Scientist: The target is a bacterial uroporphyrinogen decarboxylase (URO-D) domain-containing protein.

Target sequence: MSWDVSLYKFTRRYSNIQEIPGVEQPYPPGPLSEVQTAVSDVFPGTNWNAPVWGIYDSEFGSIEFNVGKDDLVPSLALHVRASNAIVGGILRLCERLGCQAIDISDSSFLDQCEHPAAGLERWREYRDQVIERLGANCFKLFCFESLYALGIESRQ

Starting binder: NPDNLSAEEIRALLRKAREMRRKVYEKIDEYADSDDEERKRRLQEILFMIEFFLEVLQSMLEKA

The predicted pose of the binder on its target:
Amino acid sequence: MSWDVSLYKFTRRYSNIQEIPGVEQPYPPGPLSEVQTAVSDVFPGTNWNAPVWGIYDSEFGSIEFNVGKDDLVPSLALHVRASNAIVGGILRLCERLGCQAIDISDSSFLDQCEHPAAGLERWREYRDQVIERLGANCFKLFCFESLYALGIESRQ
Amino acid sequence: NPDNLSAEEIRALLRKAREMRRKVYEKIDEYADSDDEERKRRLQEILFMIEFFLEVLQSMLEKA
């Protein structure tokens, strides 16, 4: 459960999804090491121990960055679980990589919106409604048995 | 009782849950080319549970 954003380095800047021609072939944002460096410069402390996934954690929430398996990164997929302030970082990352960011939920371009965080605001409202309905039962959803079976945690 | 956790206790749980998520992502990468579709599905289910738990903890921390 996250607010999902995709980053593409389009051959030119577009205003909306309908402007993108069928022959569009976005450029790679760059080599893996350069993309990881750019992400970590904008979001310091991003963890890359799982090389396909960058994990940024802060007091304001998290972003998981999927950069794929290729040495030349084709695009970035972002899973966002953070406060609205994170959107400014996403836009700075786009500027650094020469990308545009697309909100997957409504196909809007973040750099073309008067309020780039509007999609994230709607997601946070939905999340808070779900948490409120579940109440204390949210802790009961977590199951260590699957973690033990997969070897991720040791049994005590 | 989750309603009586201090901010320090919530932060400790956040750190632990983040470590578990990292380990799950490492397993997802390990199994990316595997034919074991059941294990891949179980990894996604665990990731969802951990991510939801992180959201609950973050919400509690904001209220603490």
């Amino acid at each position: 459960m996250s607010w999902d954003v995709s980053l593409y380095k389009f051959t030119r800047r577009y205003s909306n999804i309908q402007e993108i021609p069928g022959v569009e072939q976005p450029y790679p944002p760059g080599p893996l090491s350069e993309v990881q460096t750019a992400v970590s410069d904008v979001f310091p402390g991003t963890n890359w121990n799982a090389p396909v996934w960058g994990i940024y954690d802060s007091e304001f929430g998290s972003i998981e960055f999927n950069v794929g398996k290729d040495d030349l990164v084709p695009s970035l997929a972002l899973h966002v679980r953070a406060s609205n302030a994170i959107v400014g970082g996403i836009l700075r990352l786009c500027e650094r990589l020469g990308c545009q960011a697309i909100d997957i939920s409504d196909s809007s371009f973040l750099d073309q919106c008067e309020h780039p965080a509007a999609g994230l605001e709607r997601w946070r409202e939905y999340r808070d409604q779900v948490i409120e309905r579940l109440g204390a039962n949210c802790f009961k959803l977590f199951c260590f048995e699957s973690l033990y079976a997969l070897g991720i945690e040791s049994r005590q | 009782n989750p309603d009586n956790l201090s901010a320090e206790e919530i932060r400790a749980l956040l750190r632990k849950a983040r470590e578990m998520r990292r380990k799950v992502y490492e397993k997802i990468d390990e199994y990316a080319d595997s034919d074991d579709e059941e294990r891949k599905r179980r990894l996604q289910e665990i990731l969802f549970m951990i991510e939801f738990f992180l959201e609950v903890l973050q919400s509690m921390l904001e209220k603490a």

Colleague: Every structure and binding outcome here is a computed prediction, not a measurement.

Scientist: Consider E55->R in the binder's second helix. Does it raise, lower or preserve predicted binding?

Colleague: It lowers it sharply. E55 lies against the target's R81, W123 and R127, forming a salt bridge with R127. Arginine puts a positive charge beside two others, so repulsion probably replaces attraction. No reliable binding arrangement emerges, and the starting design remains the reference.

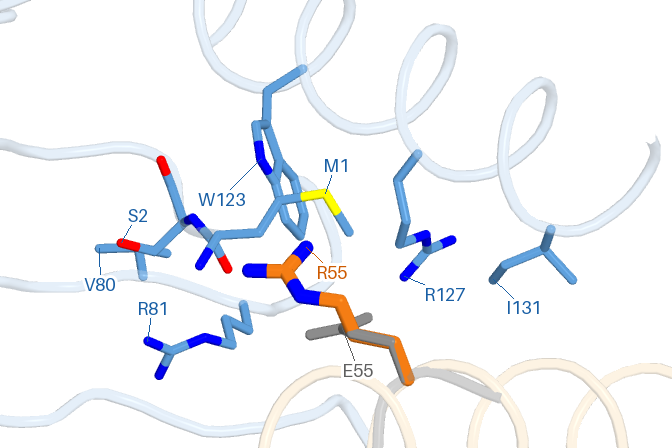
E55->R overlaid on the earlier pose near target R81, W123 and R127, with old side chains gray, new ones orange and target residues blue. Throughout, dashed lines are the polar contacts of just the one model drawn; the description keeps to bonds found in a majority of the models.

Scientist: Is D29->N + Q58->Y expected to bind less well than the reference?

Colleague: Yes, its predicted binding is weaker. D29, in the first helix, only grazes the target's A50 to W53, and Q58, in the second, brushes target G61. The candidate has no dependable pose, and such faint contacts don't reveal whether the lost charge or the added ring is responsible.

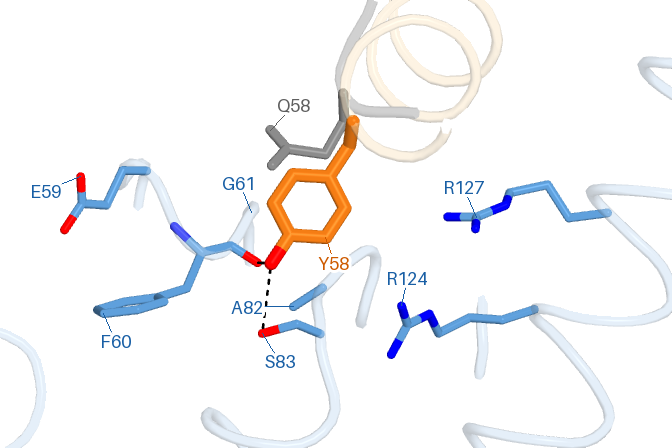
Q58->Y beside target F60, G61 and A82.

Scientist: Does D29->L alone make the binder stickier?

Colleague: No, it is predicted to be less sticky, again with an uncertain placement. Both candidates that remove this aspartate suffer, so its charge may matter, though its light touch on the target doesn't explain why.

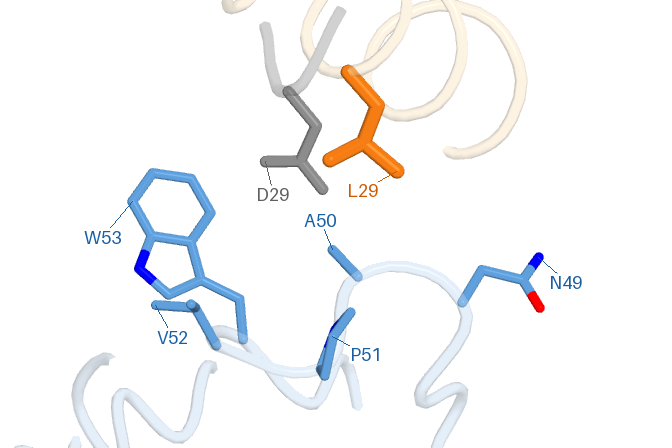
D29->L near target A50, P51, V52 and W53.

Scientist: Is the Y25->V + F48->V version a better binder than the reference?

Colleague: No, it is a poorer one in the predictions, and finds no convincing pose. Y25, in the first helix, rests on the target's W53, I55 and E64, while F48, in the second, just reaches target M1. Two rings shrink at once, which could cost packing at the interface or within the binder, so neither can be singled out.

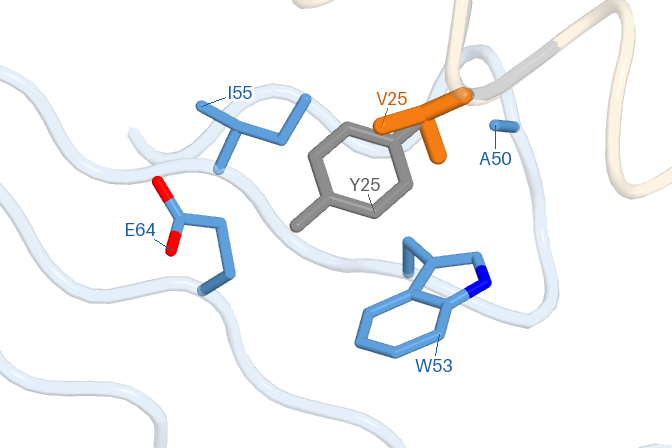
Y25->V overlaid on the earlier pose near target W53, I55 and E64.

Scientist: Is E55->K + M60->A an improvement?

Colleague: No, it is predicted to be a big step backward, with no settled pose. Lysine, like arginine, reverses the charge facing the target's R81 and R127, which may be enough. But alanine also removes the side chain with which M60, late in the second helix, covers target F139.

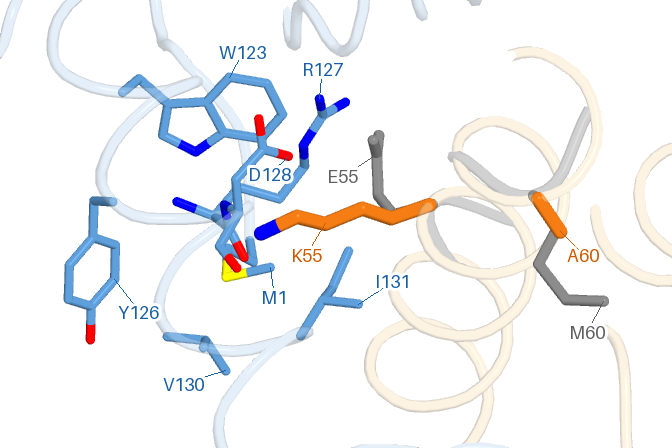
E55->K + M60->A overlaid on the earlier pose near target W123, R127 and I131.

Scientist: How does R18->L fare?

Colleague: Far better, by prediction. R18, in the first helix, forms a salt bridge with the target's D57 and a hydrogen bond to the backbone of S58. Leucine instead nestles against target I55 and E64, and the binder's R11 takes over both polar contacts. The binder's R21 loses its links to target D57 and S62, and Y25 leaves target I55. The likely gain is nonpolar packing on that isoleucine while the aspartate keeps a partner. This becomes the reference.

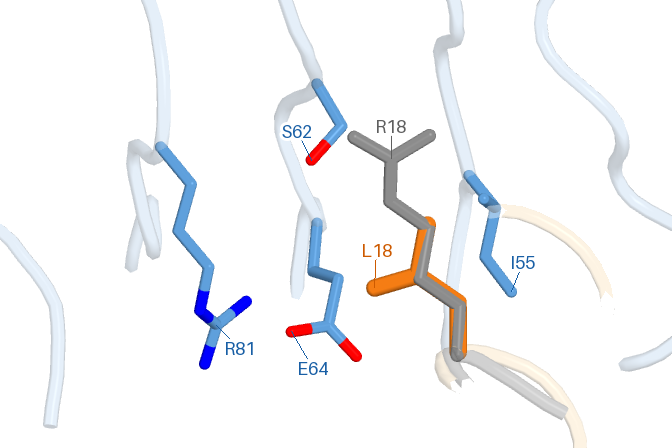
R18->L near target I55 and E64, with the old binder laid onto the new pose.

Scientist: Take F52->Y + S59->A, both in the second helix. Does predicted binding rise, fall or hold?

Colleague: It rises. F52 sits among the target's M1, V130, I131, L134 and F139. Tyrosine keeps I131 and L134, adds C138, and hydrogen-bonds to the backbone of target G135. Alanine gives up S59's hydrogen bond to target D128 and its packing on R127, while the binder's M49 slips off target F142. A ring that both fills a greasy patch and bonds to the backbone is an appealing explanation, but neither mutation is tested alone. Both enter the reference.

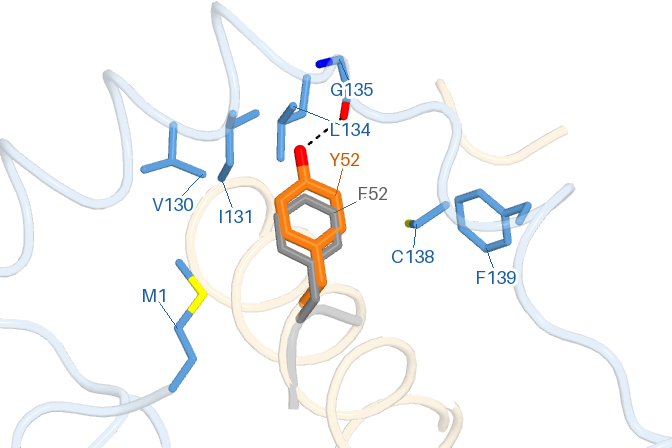
F52->Y among target I131, L134, G135 and C138.

Scientist: Should we expect L14->T + E45->M to bind less well?

Colleague: No, we should expect better binding. Neither original residue holds a steady contact with the target. T14, in the first helix, just skims target S62, and M45, in the second, still has no lasting partner. The contacts don't account for the gain, but the pair is carried forward.

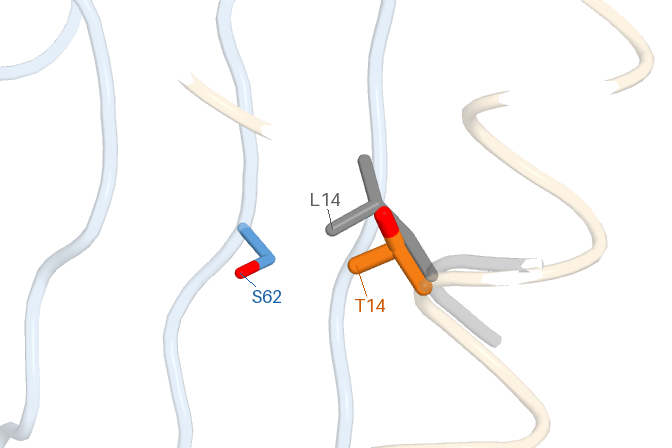
L14->T near target S62.

Scientist: Does I50->V make it stickier?

Colleague: No, about equally sticky in the predictions. I50, in the second helix, leans on the target's F142. Valine, one carbon shorter, loses that contact, and the binder's K23 comes off target I152. Neither seems essential, and the reference stays.

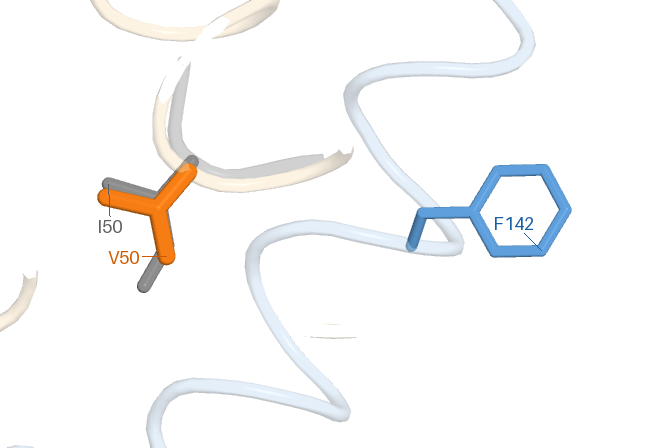
I50->V beside target F142.

Scientist: Would R22->Y + A59->I give a better binder?

Colleague: No, the two are predicted to be on par. Tyrosine lies on the target's A50 and W53 just as R22 does from the first helix. Isoleucine turns alanine's glancing touch into packing on target R127 and I131, yet the extra contact brings no net benefit.

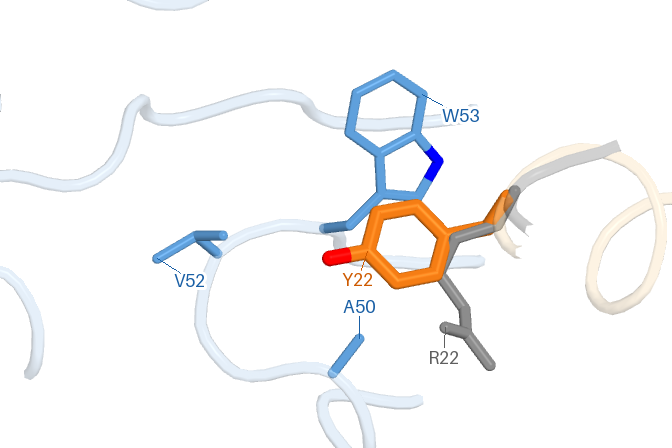
R22->Y near target A50 and W53.

Scientist: Does Y25->F improve on the reference?

Colleague: No, it is level in computed binding. Either ring rests on the target's W53, so the hydroxyl appears dispensable. The binder's R11 also gains packing on target D57, to no evident advantage.

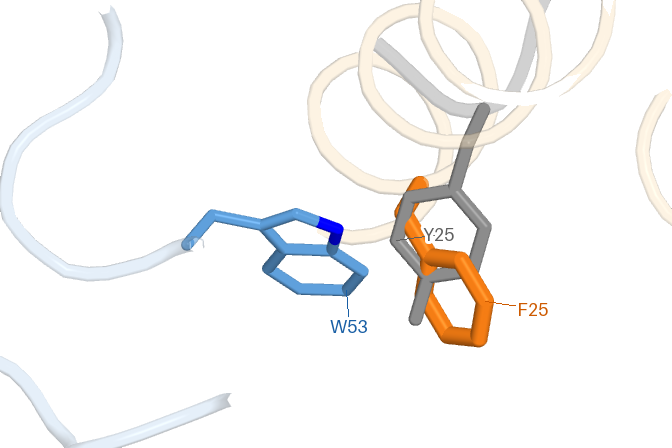
Y25->F against target W53.

Scientist: How does P2->L compare?

Colleague: It is expected to fare about equally. P2, in the binder's opening loop, touches the target's F139, whereas leucine only brushes target A136. The binder's F53 and M60 also cover F139 in the reference, which may make the proline expendable.

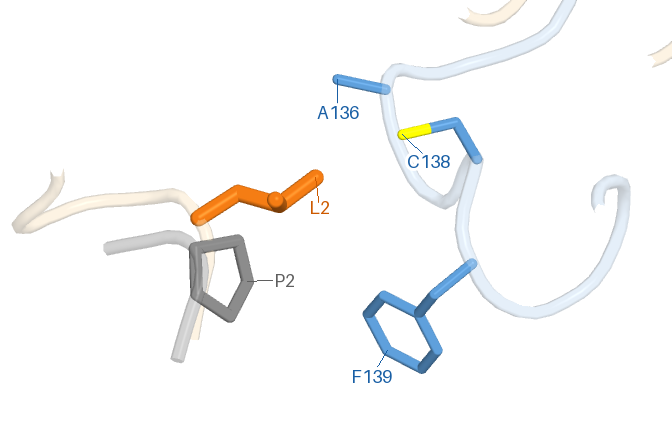
P2->L near target A136 and F139.

Scientist: Consider F53->Y. What happens to predicted binding?

Colleague: It is preserved. Both rings pack from the second helix onto the target's F139. Unlike the hydroxyl at binder position 52, this one picks up no hydrogen bond with the target.

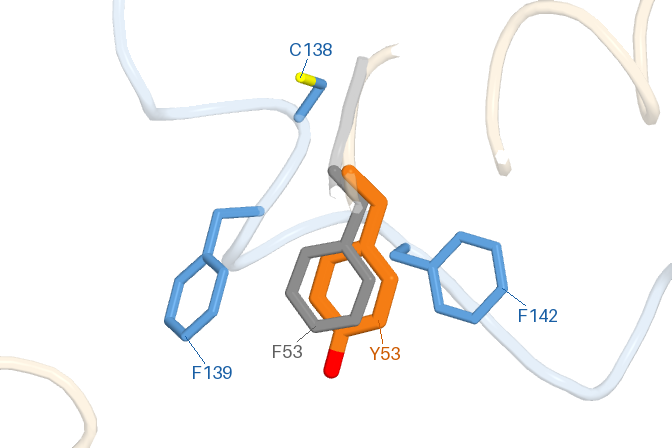
F53->Y near target C138, F139 and F142.

Scientist: Would one anticipate a loss from M20->W + Y25->T?

Colleague: No, comparable binding is predicted. M20, in the first helix, meets the target's F142, F144 and L147, and the bulkier tryptophan meets the same three. Threonine scarcely reaches target W53, and the salt bridge to target E153 passes from the binder's K23 to K16. Either both mutations are tolerated or their effects cancel.

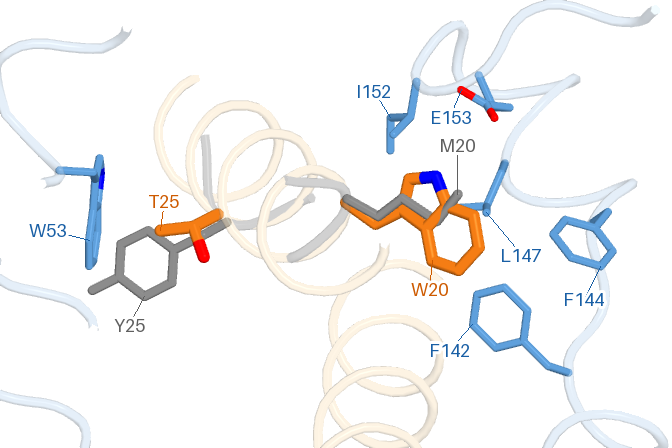
M20->W + Y25->T with target W53, F142, F144 and L147.

Scientist: Is the binder any stickier with E19->H + R22->L?

Colleague: No, its predicted grip is much the same. Histidine drops the first-helix contact that E19 makes with the target's I55, while leucine keeps R22's packing on target A50 and W53. The binder's R11 settles against target D57 and E59, and K23 loses its bridge to target E153. Position 22 seems to supply surface more than charge.

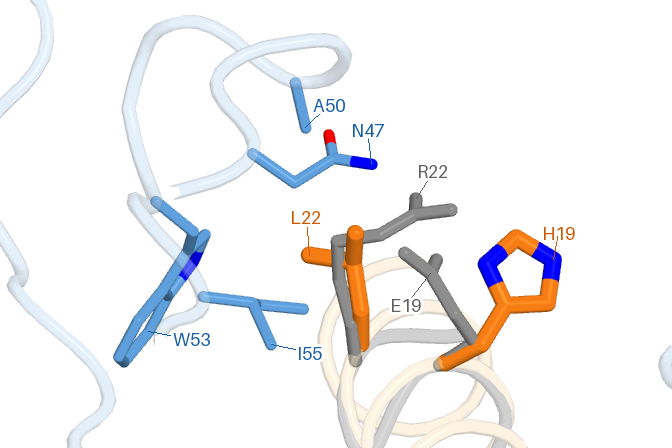
E19->H + R22->L near target A50, W53 and I55.

Scientist: Is the Y25->E version the better binder?

Colleague: No, they are modelled as evenly matched. Glutamate still lies against the target's W53, presumably through its carbon stem, and R11 again gains packing on target D57. So this reference needs no ring at 25, which cautions against blaming Y25->V alone for the earlier loss, although that arose in the starting design.

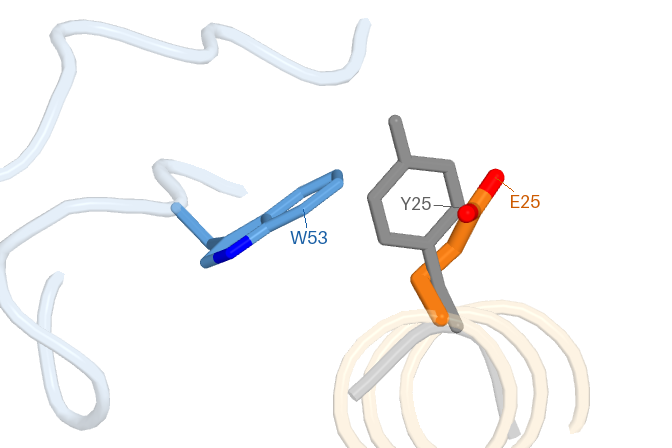
Y25->E against target W53.

Scientist: Is R22->Y + Y25->F a step forward?

Colleague: No, the prediction puts it on par. Y22 keeps the contacts with the target's A50 and W53, and F25 stays on W53. A second ring beside that tryptophan apparently adds little.

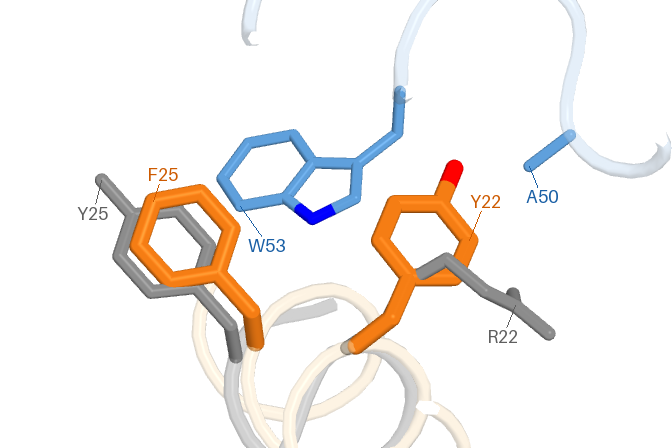
R22->Y + Y25->F near target A50 and W53.

Scientist: Briefly, how does M60->I + E62->Y fare?

Colleague: Far worse in the predictions, with no trustworthy pose. E62, near the end of the second helix, forms salt bridges with the target's R124 and R127, which tyrosine cannot replace. Branched isoleucine may also fit target F139 less well than the flexible M60. Either or both could cause the drop.

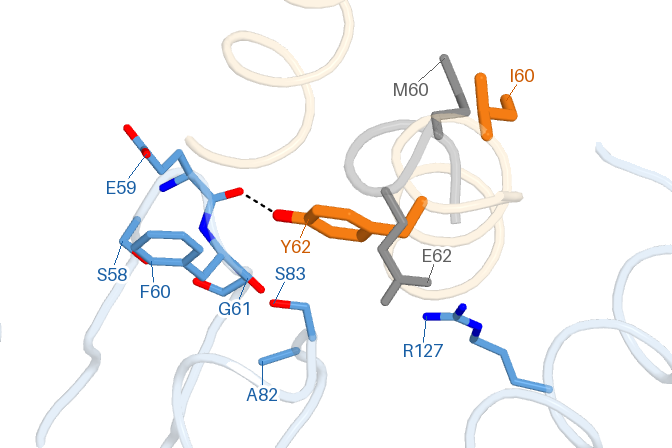
M60->I + E62->Y near target F60, S83 and R127.

Scientist: Which design comes out best overall?

Colleague: The one carrying L14->T + R18->L + E45->M + F52->Y + S59->A. It has a confidently modelled interface and is predicted to bind far better than the start.

Its sequence is: NPDNLSAEEIRALTRKALEMRRKVYEKIDEYADSDDEERKRRLQMILFMIEYFLEVLQAMLEKA

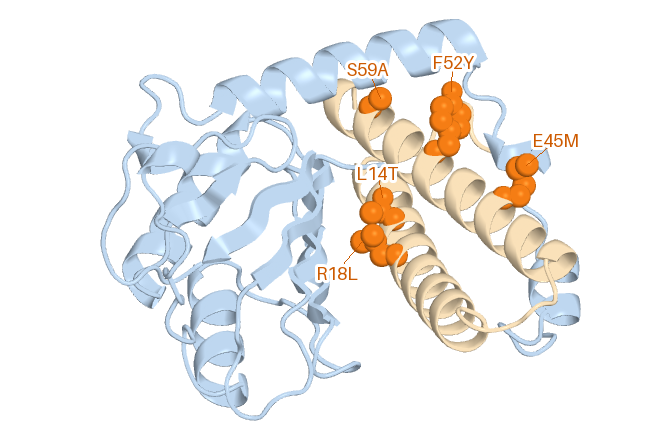
The final complex, with the target pale blue, the binder pale orange and side chains that differ from the start as orange spheres.

Scientist: What does this target want from a binder?

Colleague: The predictions favor nonpolar packing flanked by matched charges. On the first helix, that means leucine at 18 against target I55, arginines at 11 and 15 for target D57, and a sizeable hydrophobic residue at 20 for target F142, F144 and L147. On the second, they favor a ring at 52 against target I131, L134 and C138, with tyrosine also reaching the G135 backbone, and a ring at 53 on target F139. Glutamates at 55 and 62 answer the target's R81, R124 and R127.

Binder positions 2, 22, 25 and 50 tolerate the substitutions tried in the improved design, without predicted gain. The clearest thing to avoid is positive charge at 55. Replacing D29 also looks unfavorable, and M60 and E62 are safest kept, though their separate contributions remain unresolved.